The target is a RES domain-containing protein from Bacteroidota, and the binder is a nanobody; each chain is numbered sequentially from its first residue.

Target sequence: MVYRLVNAPYREDISGFGAFLFGGRWNSKGVYALYTFEHISLAALEIVVNFDRGLYSLRMNYYLLTIEVPESPGVQVQPAILKDKWVEDMEYTQFMGDQFLLHRSHLMMRVPSAIIPEESDVLLNPQHPDFKKVKITASRPYGLDNRYLDSGL

Starting nanobody: QVQLQESGGGLVQAGSSLRLACAATGSTSNILLMGWYRQAPGKQRGMVAIIGVLGRTSYADSVKGRFTISRDNAKNTVYLQMNSLKPEDTATYYCHALQGGTGITSGGGYNYWGQGTQVTVSS

Predicted complex (target, then binder):
């Protein structure tokens, strides 16, 4: 099981179209990718860190997606093989991800989190033949509004 | 299993060139990346140059314009052409391959390393 937080209009969308339009850390614009996480807490943290545009983004109605990924061979990128200062080098991380996403030999690539390097982000390839077996098994409202501003809760 | 064998290291003068080779043998399907890493005494192993399965390349800033990675798919061999060598390039150079997993497992993949070849650049 992997997890993803999305705005309410996209609560059934696992196409990777947002990443295709705007690019991400591990994919160039024009390359489909679905960003997921092994932990709900990491998914929430990624939203907060990647939205530097204001408080109203934290007030959107988010949905927590629980996504079932079929058994399939994968790729694991360990920190030791990454370039120095890779967190600051989007061209490099996009190069790395594009090899996986455009080659289409594997459904899943695990990469270090840029925020918590001991944990992994899970990239899914929407263009891989086994992606048709990837499915949303749960979709529920998830409150982000106060959790990152509340020191004890 | 993938086995990696480096060759081509040596002692050279600053400004010289060397060409390293890394031959991959064994079960070499699903290799997504191959590349060169180096480690000088007292330093961590760092990326030098990598080549992806799609033929694109990436380089450490310190070697851009001087080093070129290439691949011969028929021989499962990658090469590192090192031009305009500097004393700072002195290190043990290791070949690396990132192989995606095989079989019916969700996730995983394998990282393979060669034994290393010494490159020493004198003033």
């Amino acid at each position: 099981m992997v997890y993803r937080l999305v705005n309410a209009p996209y609560r059934e969308d696992i196409s990777g179209f947002g990443a295709f339009l705007f690019g991400g850390r591990w994919n160039s614009k024009g390359v489909y990718a679905l960003y997921t996480f092994e932990h709900i807490s990491l998914a929430a943290l990624e939203i907060v860190v990647n939205f530097d545009r204001g408080l109203y983004s934290l007030r959107m109605n988010y949905y927590l997606l629980t996504i079932e990924v079929p058994e399939s061979p994968g790729v694991q990128v360990q920190p030791a093989i990454l370039k120095d200062k890779w967190v600051e080098d989007m061209e490099y991380t996009q190069f790395m991800g594009d090899q996986f996403l455009l080659h289409r030999s594997h459904l899943m690539m695990r990469v270090p989190s840029a925020i918590i390097p001991e944990e992994s982000d899970v990239l899914l390839n929407p263009q891989h033949p086994d992606f048709k077996k990837v499915k949303i098994t749960a979709s529920r409202p998830y409150g982000l509004d106060n959790r990152y501003l509340d020191s004890g809760l | 299993q993938v086995q990696l064998q480096e060759s081509g290291g040596g002692l050279v003068q600053a400004g010289s060139s060397l060409r390293l080779a890394c031959a991959a043998t064994g079960s070499t399907s699903n290799i997504l990346l191959m590349g060169w890493y180096r480690q000088a005494p007292g330093k961590q192993r760092g990326m030098v140059a990598i080549i992806g399965v799609l033929g694109r390349t990436s380089y450490a800033d310190s070697v851009k314009g001087r080093f070129t990675i290439s691949r011969d798919n028929a021989k499962n061999t990658v090469y590192l052409q090192m031009n305009s060598l500097k004393p700072e390039d002195t290190a043990t150079y290791y070949c690396h391959a990132l192989q995606g997993g095989t079989g019916i497992t969700s996730g995983g993949g394998y990282n393979y390393w060669g034994q290393g070849t010494q490159v020493t650049v004198s003033s």

Every structure and every binding effect described here was computed, and none has been measured at the bench.

The first mutant carries Ile104→Thr, in CDR3. Per the model, this replacement probably boosts affinity for the target, so the mutant becomes the new template. In the starting nanobody, Ile104 only grazes Glu71 of the target, and Thr104 makes no steady contact at all. The contacts therefore don't explain the gain. One inference is that a small polar side chain suits a position that buries nothing against the target better than a greasy one does.

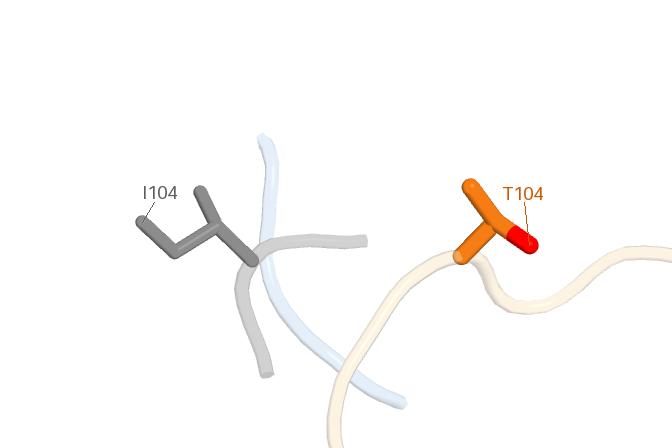
Close-up of Ile104→Thr, with the old binder laid onto the new pose; the old side chain is gray and the new one orange, and no target residue (blue elsewhere) is close enough to be drawn. Only one of the repeated predictions is pictured each time, with dashes for its possible hydrogen bonds; the description keeps to bonds found in a majority of the models.

Next comes Gly107→Arg, also in CDR3. Once this replacement is made, the interaction with the target is predicted to be preserved, about as strong as in the template, which stays as it was. Gly107 has no steady target contact in the template. Arg107 forms a salt bridge with the target's Glu71, and its backbone hydrogen-bonds with the backbones of Gly74 and Val75. It also comes close to the target's Arg110, which carries the same charge. Attraction to Glu71 and repulsion from Arg110 may roughly cancel.

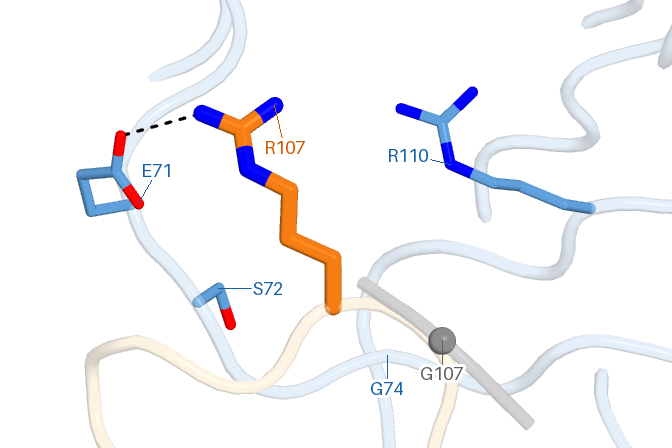
Close-up of Gly107→Arg, with the old binder laid onto the new pose and target residues Glu71, Ser72, Gly74 and Arg110 drawn.

The third mutant combines two CDR2 replacements, Gly52→Leu and Ser58→Asp. It is predicted to fall far short of the template in binding the target, and it is not carried forward. Gly52 makes only slight contact with Phe95 and Gln99, whereas Leu52 packs against Phe95, Met96 and Gln99. Ser58 rests on Phe95; Asp58 touches Phe95 and Tyr92 and forms a salt bridge with Lys83. Yet Leu33 in CDR1 loses its packing on Phe95 and Met96, and Leu32 shifts from His103 to His106. The new contacts may come at the expense of the CDR1 packing, but the pair can't be separated, so neither replacement can be blamed alone.

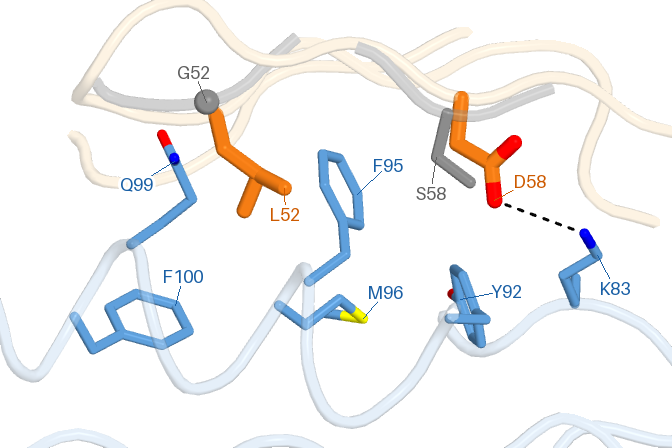
Close-up of Gly52→Leu and Ser58→Asp, with target residues Lys83, Tyr92, Phe95, Met96, Gln99 and Phe100 drawn.

Gly52→Asn tests position 52 by itself. Against the template, this replacement is predicted to leave the nanobody a much poorer binder, and the template stands. Asn52 packs on the target's Gln99, but the neighboring Val53 loses the hydrogen bond its backbone makes to that same Gln99. Leu33 also loses Phe95, and Leu32 again trades His103 for His106. A plausible reading is that any side chain here crowds a spot where glycine's lack of one lets the loop sit close to Gln99.

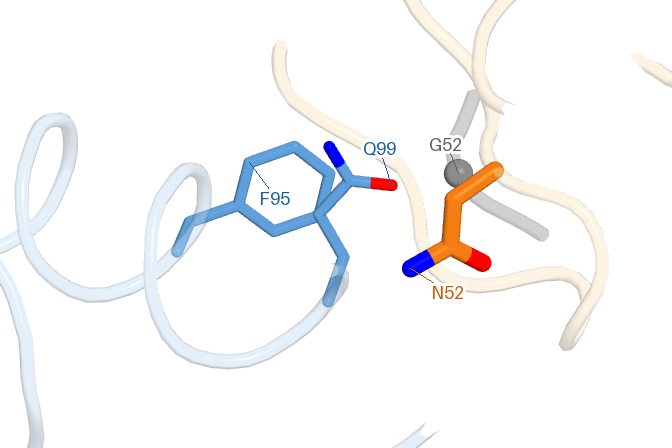
Close-up of Gly52→Asn, with target residues Phe95 and Gln99 drawn.

Back in CDR3, position 107 is changed again, this time by Gly107→Thr. So here's the deal with this mutant: it is predicted to bind the target about the same, and the template is kept. Glycine has no steady contact here, and Thr107 does little more than brush Gly74. With so little gained or lost at the interface, a neutral result is unsurprising.

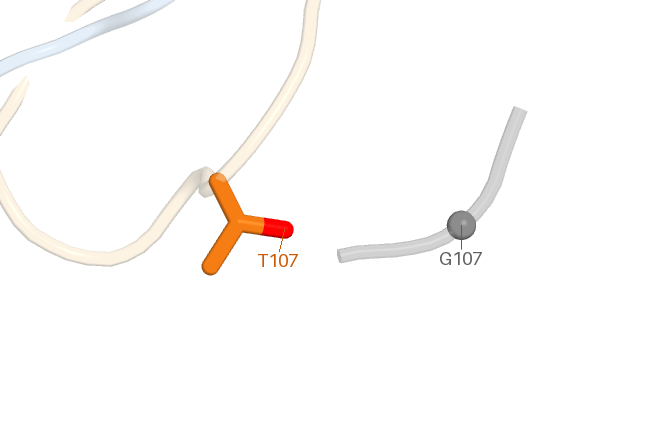
Close-up of Gly107→Thr, with the old binder laid onto the new pose; no target residue is close enough to be drawn.

In CDR1, the next replacement is Leu33→His. Per the model, it probably does not alter affinity for the target appreciably, and the template remains in place. Leu33 packs on Phe95, Met96 and Gln99, while His33 keeps only Met96. Leu32 loses His103 as well. On the other side of the ledger, the backbone of Tyr59 gains a hydrogen bond to Lys83, and Leu98 packs on Ile81. These gains may offset the thinner packing around residue 33.

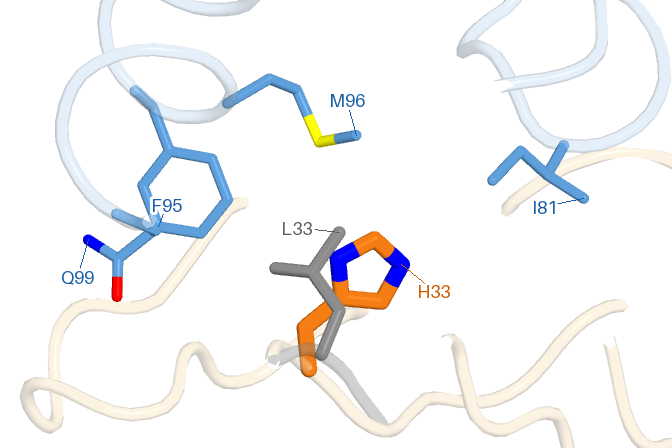
Close-up of Leu33→His, with target residues Ile81, Phe95, Met96 and Gln99 drawn.

Another CDR3 glycine is altered by Gly100→Thr. Once this replacement is made, the interaction with the target is predicted to be severely undermined, and the mutant is set aside. Gly100 lies lightly against Gly74, Val75 and His106. Thr100 packs on His106 and hydrogen-bonds to it, which in isolation looks favorable. But Asn30 loses its own packing on His106, and Leu32 loses both Val75 and His103. The larger side chain probably displaces CDR1 from this patch, costing more than the new hydrogen bond returns.

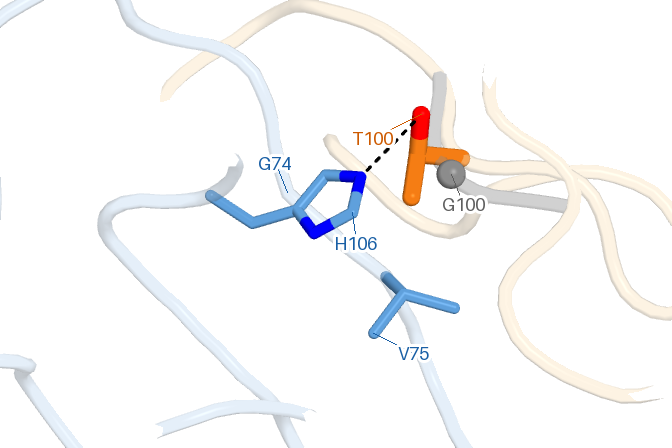
Close-up of Gly100→Thr, with target residues Gly74, Val75 and His106 drawn.

Position 52 in CDR2 returns with Gly52→Lys. This mutant is predicted to underperform the template by a wide margin in binding the target, so the template doesn't change. The glycine's light contacts are with Phe95 and Gln99. For Lys52 the model doesn't settle on a binding arrangement it trusts, so there are no new contacts to interpret. A long, charged side chain may simply be a poor fit beside Phe95, though that remains a guess.

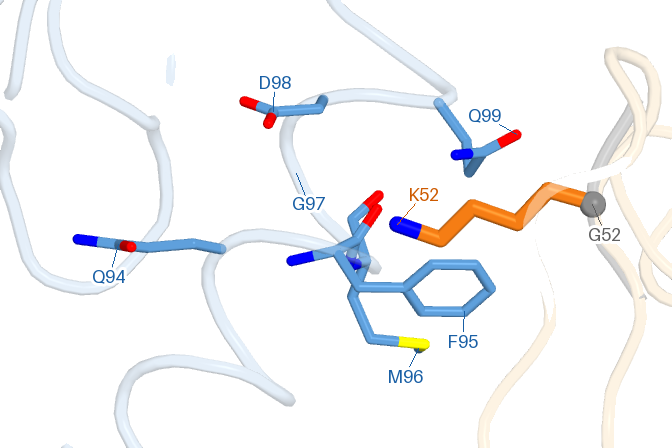
Close-up of Gly52→Lys, with the mutant laid onto the earlier design's pose and target residues Gln94, Phe95, Met96, Gly97, Asp98 and Gln99 drawn.

The next mutant joins two neighboring CDR2 replacements, Arg56→Phe and Thr57→Ile. Against the template, the pair is predicted to leave the nanobody a poorer binder, and it goes no further. Arg56 packs on Phe95 and forms a salt bridge with Asp98. Phe56 spreads over Tyr92, Phe95, Met96 and Gln99 but, being uncharged, gives up the salt bridge. Thr57 has a slight contact with Phe95, and Ile57 has none that is steady. Around them, Leu33 and Ile50 lose Phe95, and Met47 loses Tyr92, while Ile50 and Ser58 pick up Tyr92. The added aromatic surface may largely replace packing that was already there; which replacement does the harm is unresolved.

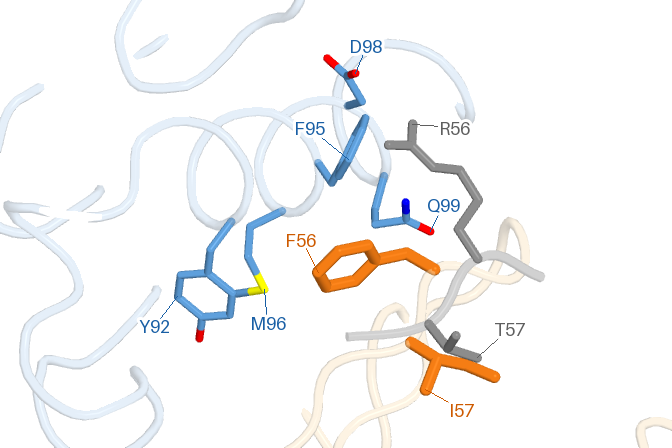
Close-up of Arg56→Phe and Thr57→Ile, with target residues Tyr92, Phe95, Met96, Asp98 and Gln99 drawn.

Ser58→Phe changes another CDR2 position. So here's the deal with this mutant: it is predicted to bind the target better, and it becomes the template. Ser58 packs on Phe95 alone, whereas Phe58 reaches Glu91, Tyr92 and Phe95. Met47 loses its contact with Tyr92. The likely benefit is a large aromatic side chain placed against two aromatic residues of the target, where serine offers little surface.

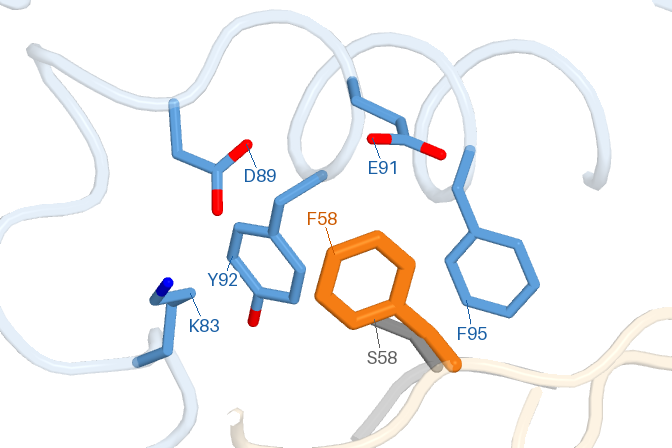
Close-up of Ser58→Phe, with target residues Lys83, Asp89, Glu91, Tyr92 and Phe95 drawn.

With Phe58 now in place, Gly108→Ser is made in CDR3. Per the model, it probably leaves affinity for the target about where it was, and the template is retained. The backbone of Gly108 hydrogen-bonds with the backbones of Val75 and Gln76. Ser108 loses both bonds and merely skims Gln76. Why this loss carries no visible penalty isn't clear from the contacts.

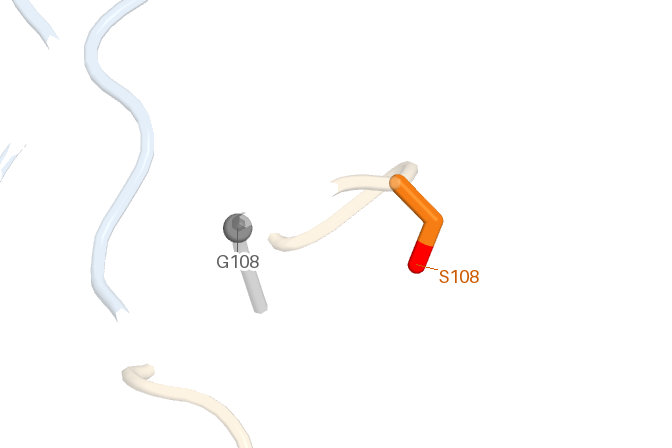
Close-up of Gly108→Ser, with the old binder laid onto the new pose; no target residue is close enough to be drawn.

Leu33→Phe in CDR1 and Gly108→Leu in CDR3 are made together. Once both are in place, the interaction with the target is predicted to be strengthened, and this double mutant becomes the template. Phe33 packs on the same three residues as Leu33 did: Phe95, Met96 and Gln99. Leu108 adds packing on Gly74, Gln76 and Arg110, and keeps a backbone-to-backbone hydrogen bond with Gln76 while losing the one with Val75. Elsewhere, Leu32 exchanges His103 for Phe100, and Arg56 gains Gln99. More hydrophobic surface on both loops is a reasonable explanation, but the credit can't be divided between them.

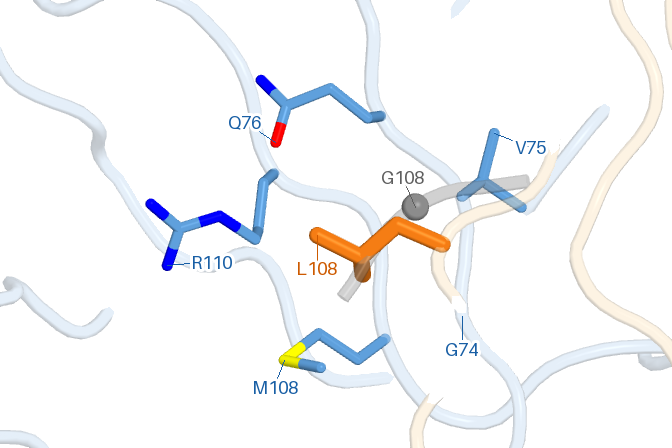
Close-up of Gly108→Leu, with target residues Gly74, Val75, Gln76, Met108 and Arg110 drawn.

Arg56→Leu revisits CDR2. This mutant is predicted to match the template in binding the target, and the template is unchanged. Both Arg56 and Leu56 pack on Phe95 and Gln99. In the current template the arginine has no steady salt bridge with Asp98, so removing its charge probably sacrifices little.

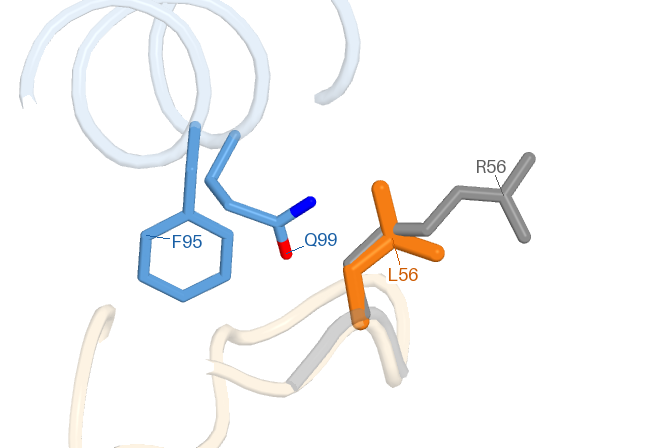
Close-up of Arg56→Leu, with target residues Phe95 and Gln99 drawn.

Gly52→Asn is now repeated in the improved background. Against the template, it is predicted to leave the nanobody a poorer binder, and it is dropped. Asn52 packs on Phe95 and Gln99 and hydrogen-bonds to Gln99. In exchange, the backbones of Val53 and Leu54 both lose their hydrogen bonds to Gln99, and Leu32 loses Phe100. The polar side chain seems to compete for Gln99 with the loop's own backbone.

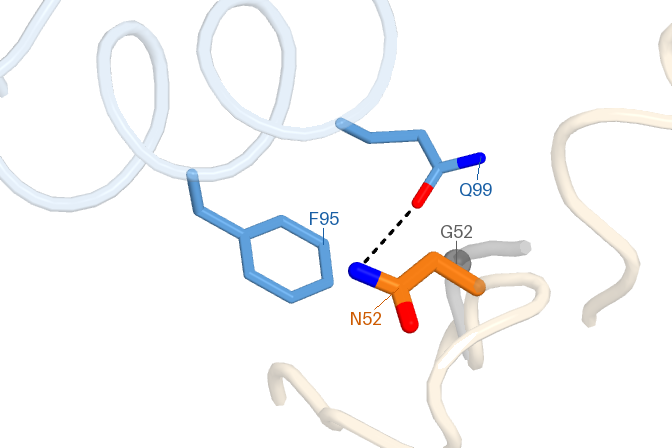
Close-up of Gly52→Asn in the later template, with target residues Phe95 and Gln99 drawn.

The last mutant carries Asn30→Thr, in CDR1. So here's the deal with it: it is predicted to bind the target about the same, and the template holds. Asn30 and Thr30 both pack on His106, so a small polar side chain of either kind appears to serve.

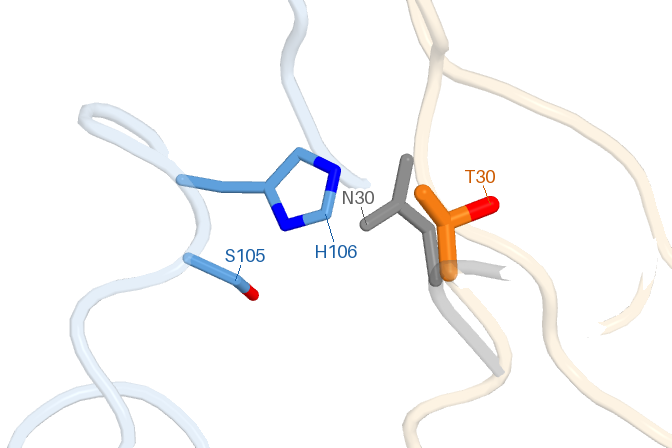
Close-up of Asn30→Thr, with target residues Ser105 and His106 drawn.

The best design overall is therefore the double mutant with Phe33 and Leu108, which also carries Thr104 and Phe58. It is predicted to bind far better than the starting nanobody, and its modelled interface is confident.

Final nanobody: QVQLQESGGGLVQAGSSLRLACAATGSTSNILFMGWYRQAPGKQRGMVAIIGVLGRTFYADSVKGRFTISRDNAKNTVYLQMNSLKPEDTATYYCHALQGGTGTTSGLGYNYWGQGTQVTVSS

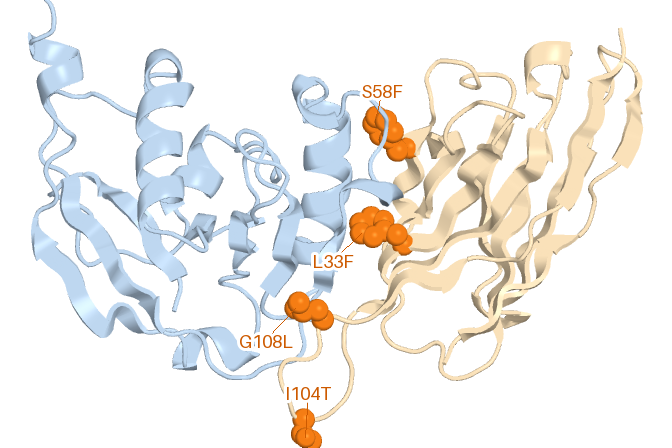
The whole final complex, target pale blue and binder pale orange, with the side chains that differ from the start shown as orange spheres.

What the predictions favor for this target is hydrophobic and aromatic surface around Tyr92, Phe95 and Met96. Position 58 is the clearest case: phenylalanine improves on serine there, while aspartate was tried only alongside Leu52, in a mutant that fares badly. Position 33 also faces this patch and accepts leucine or histidine about equally; phenylalanine appears in the best design, but its own share is unknown because it arrived with Leu108. At position 108, glycine and serine score alike, and leucine is promising with the same caveat.

Position 52 is best left as glycine. Asparagine fails in two templates, lysine fails alone, and leucine fails in a pair. Both asparagine mutants lose backbone hydrogen bonds to Gln99, which makes those bonds worth protecting. Glycine is also preferred at position 100, where threonine appears to push CDR1 off its contacts.

Other positions are more forgiving. Position 107 takes glycine, arginine or threonine, and position 30 takes asparagine or threonine. Position 56 accepts arginine or leucine, though phenylalanine paired with Ile57 does worse. At position 104, threonine is favored over isoleucine despite touching nothing steadily.

Some contacts in the final model were never tested and are sensible to keep: the hydrogen bond from the Tyr37 side chain to the backbone of Ile81, the packing of His96 on Ile81 and of Leu98 on Val75, and the backbone hydrogen bonds from Gly101 to Gly74 and His106. Above all, the predictions advise against judging a replacement by its new contacts alone, since several mutants gain contacts at the altered residue and still lose ground when neighboring loops shift.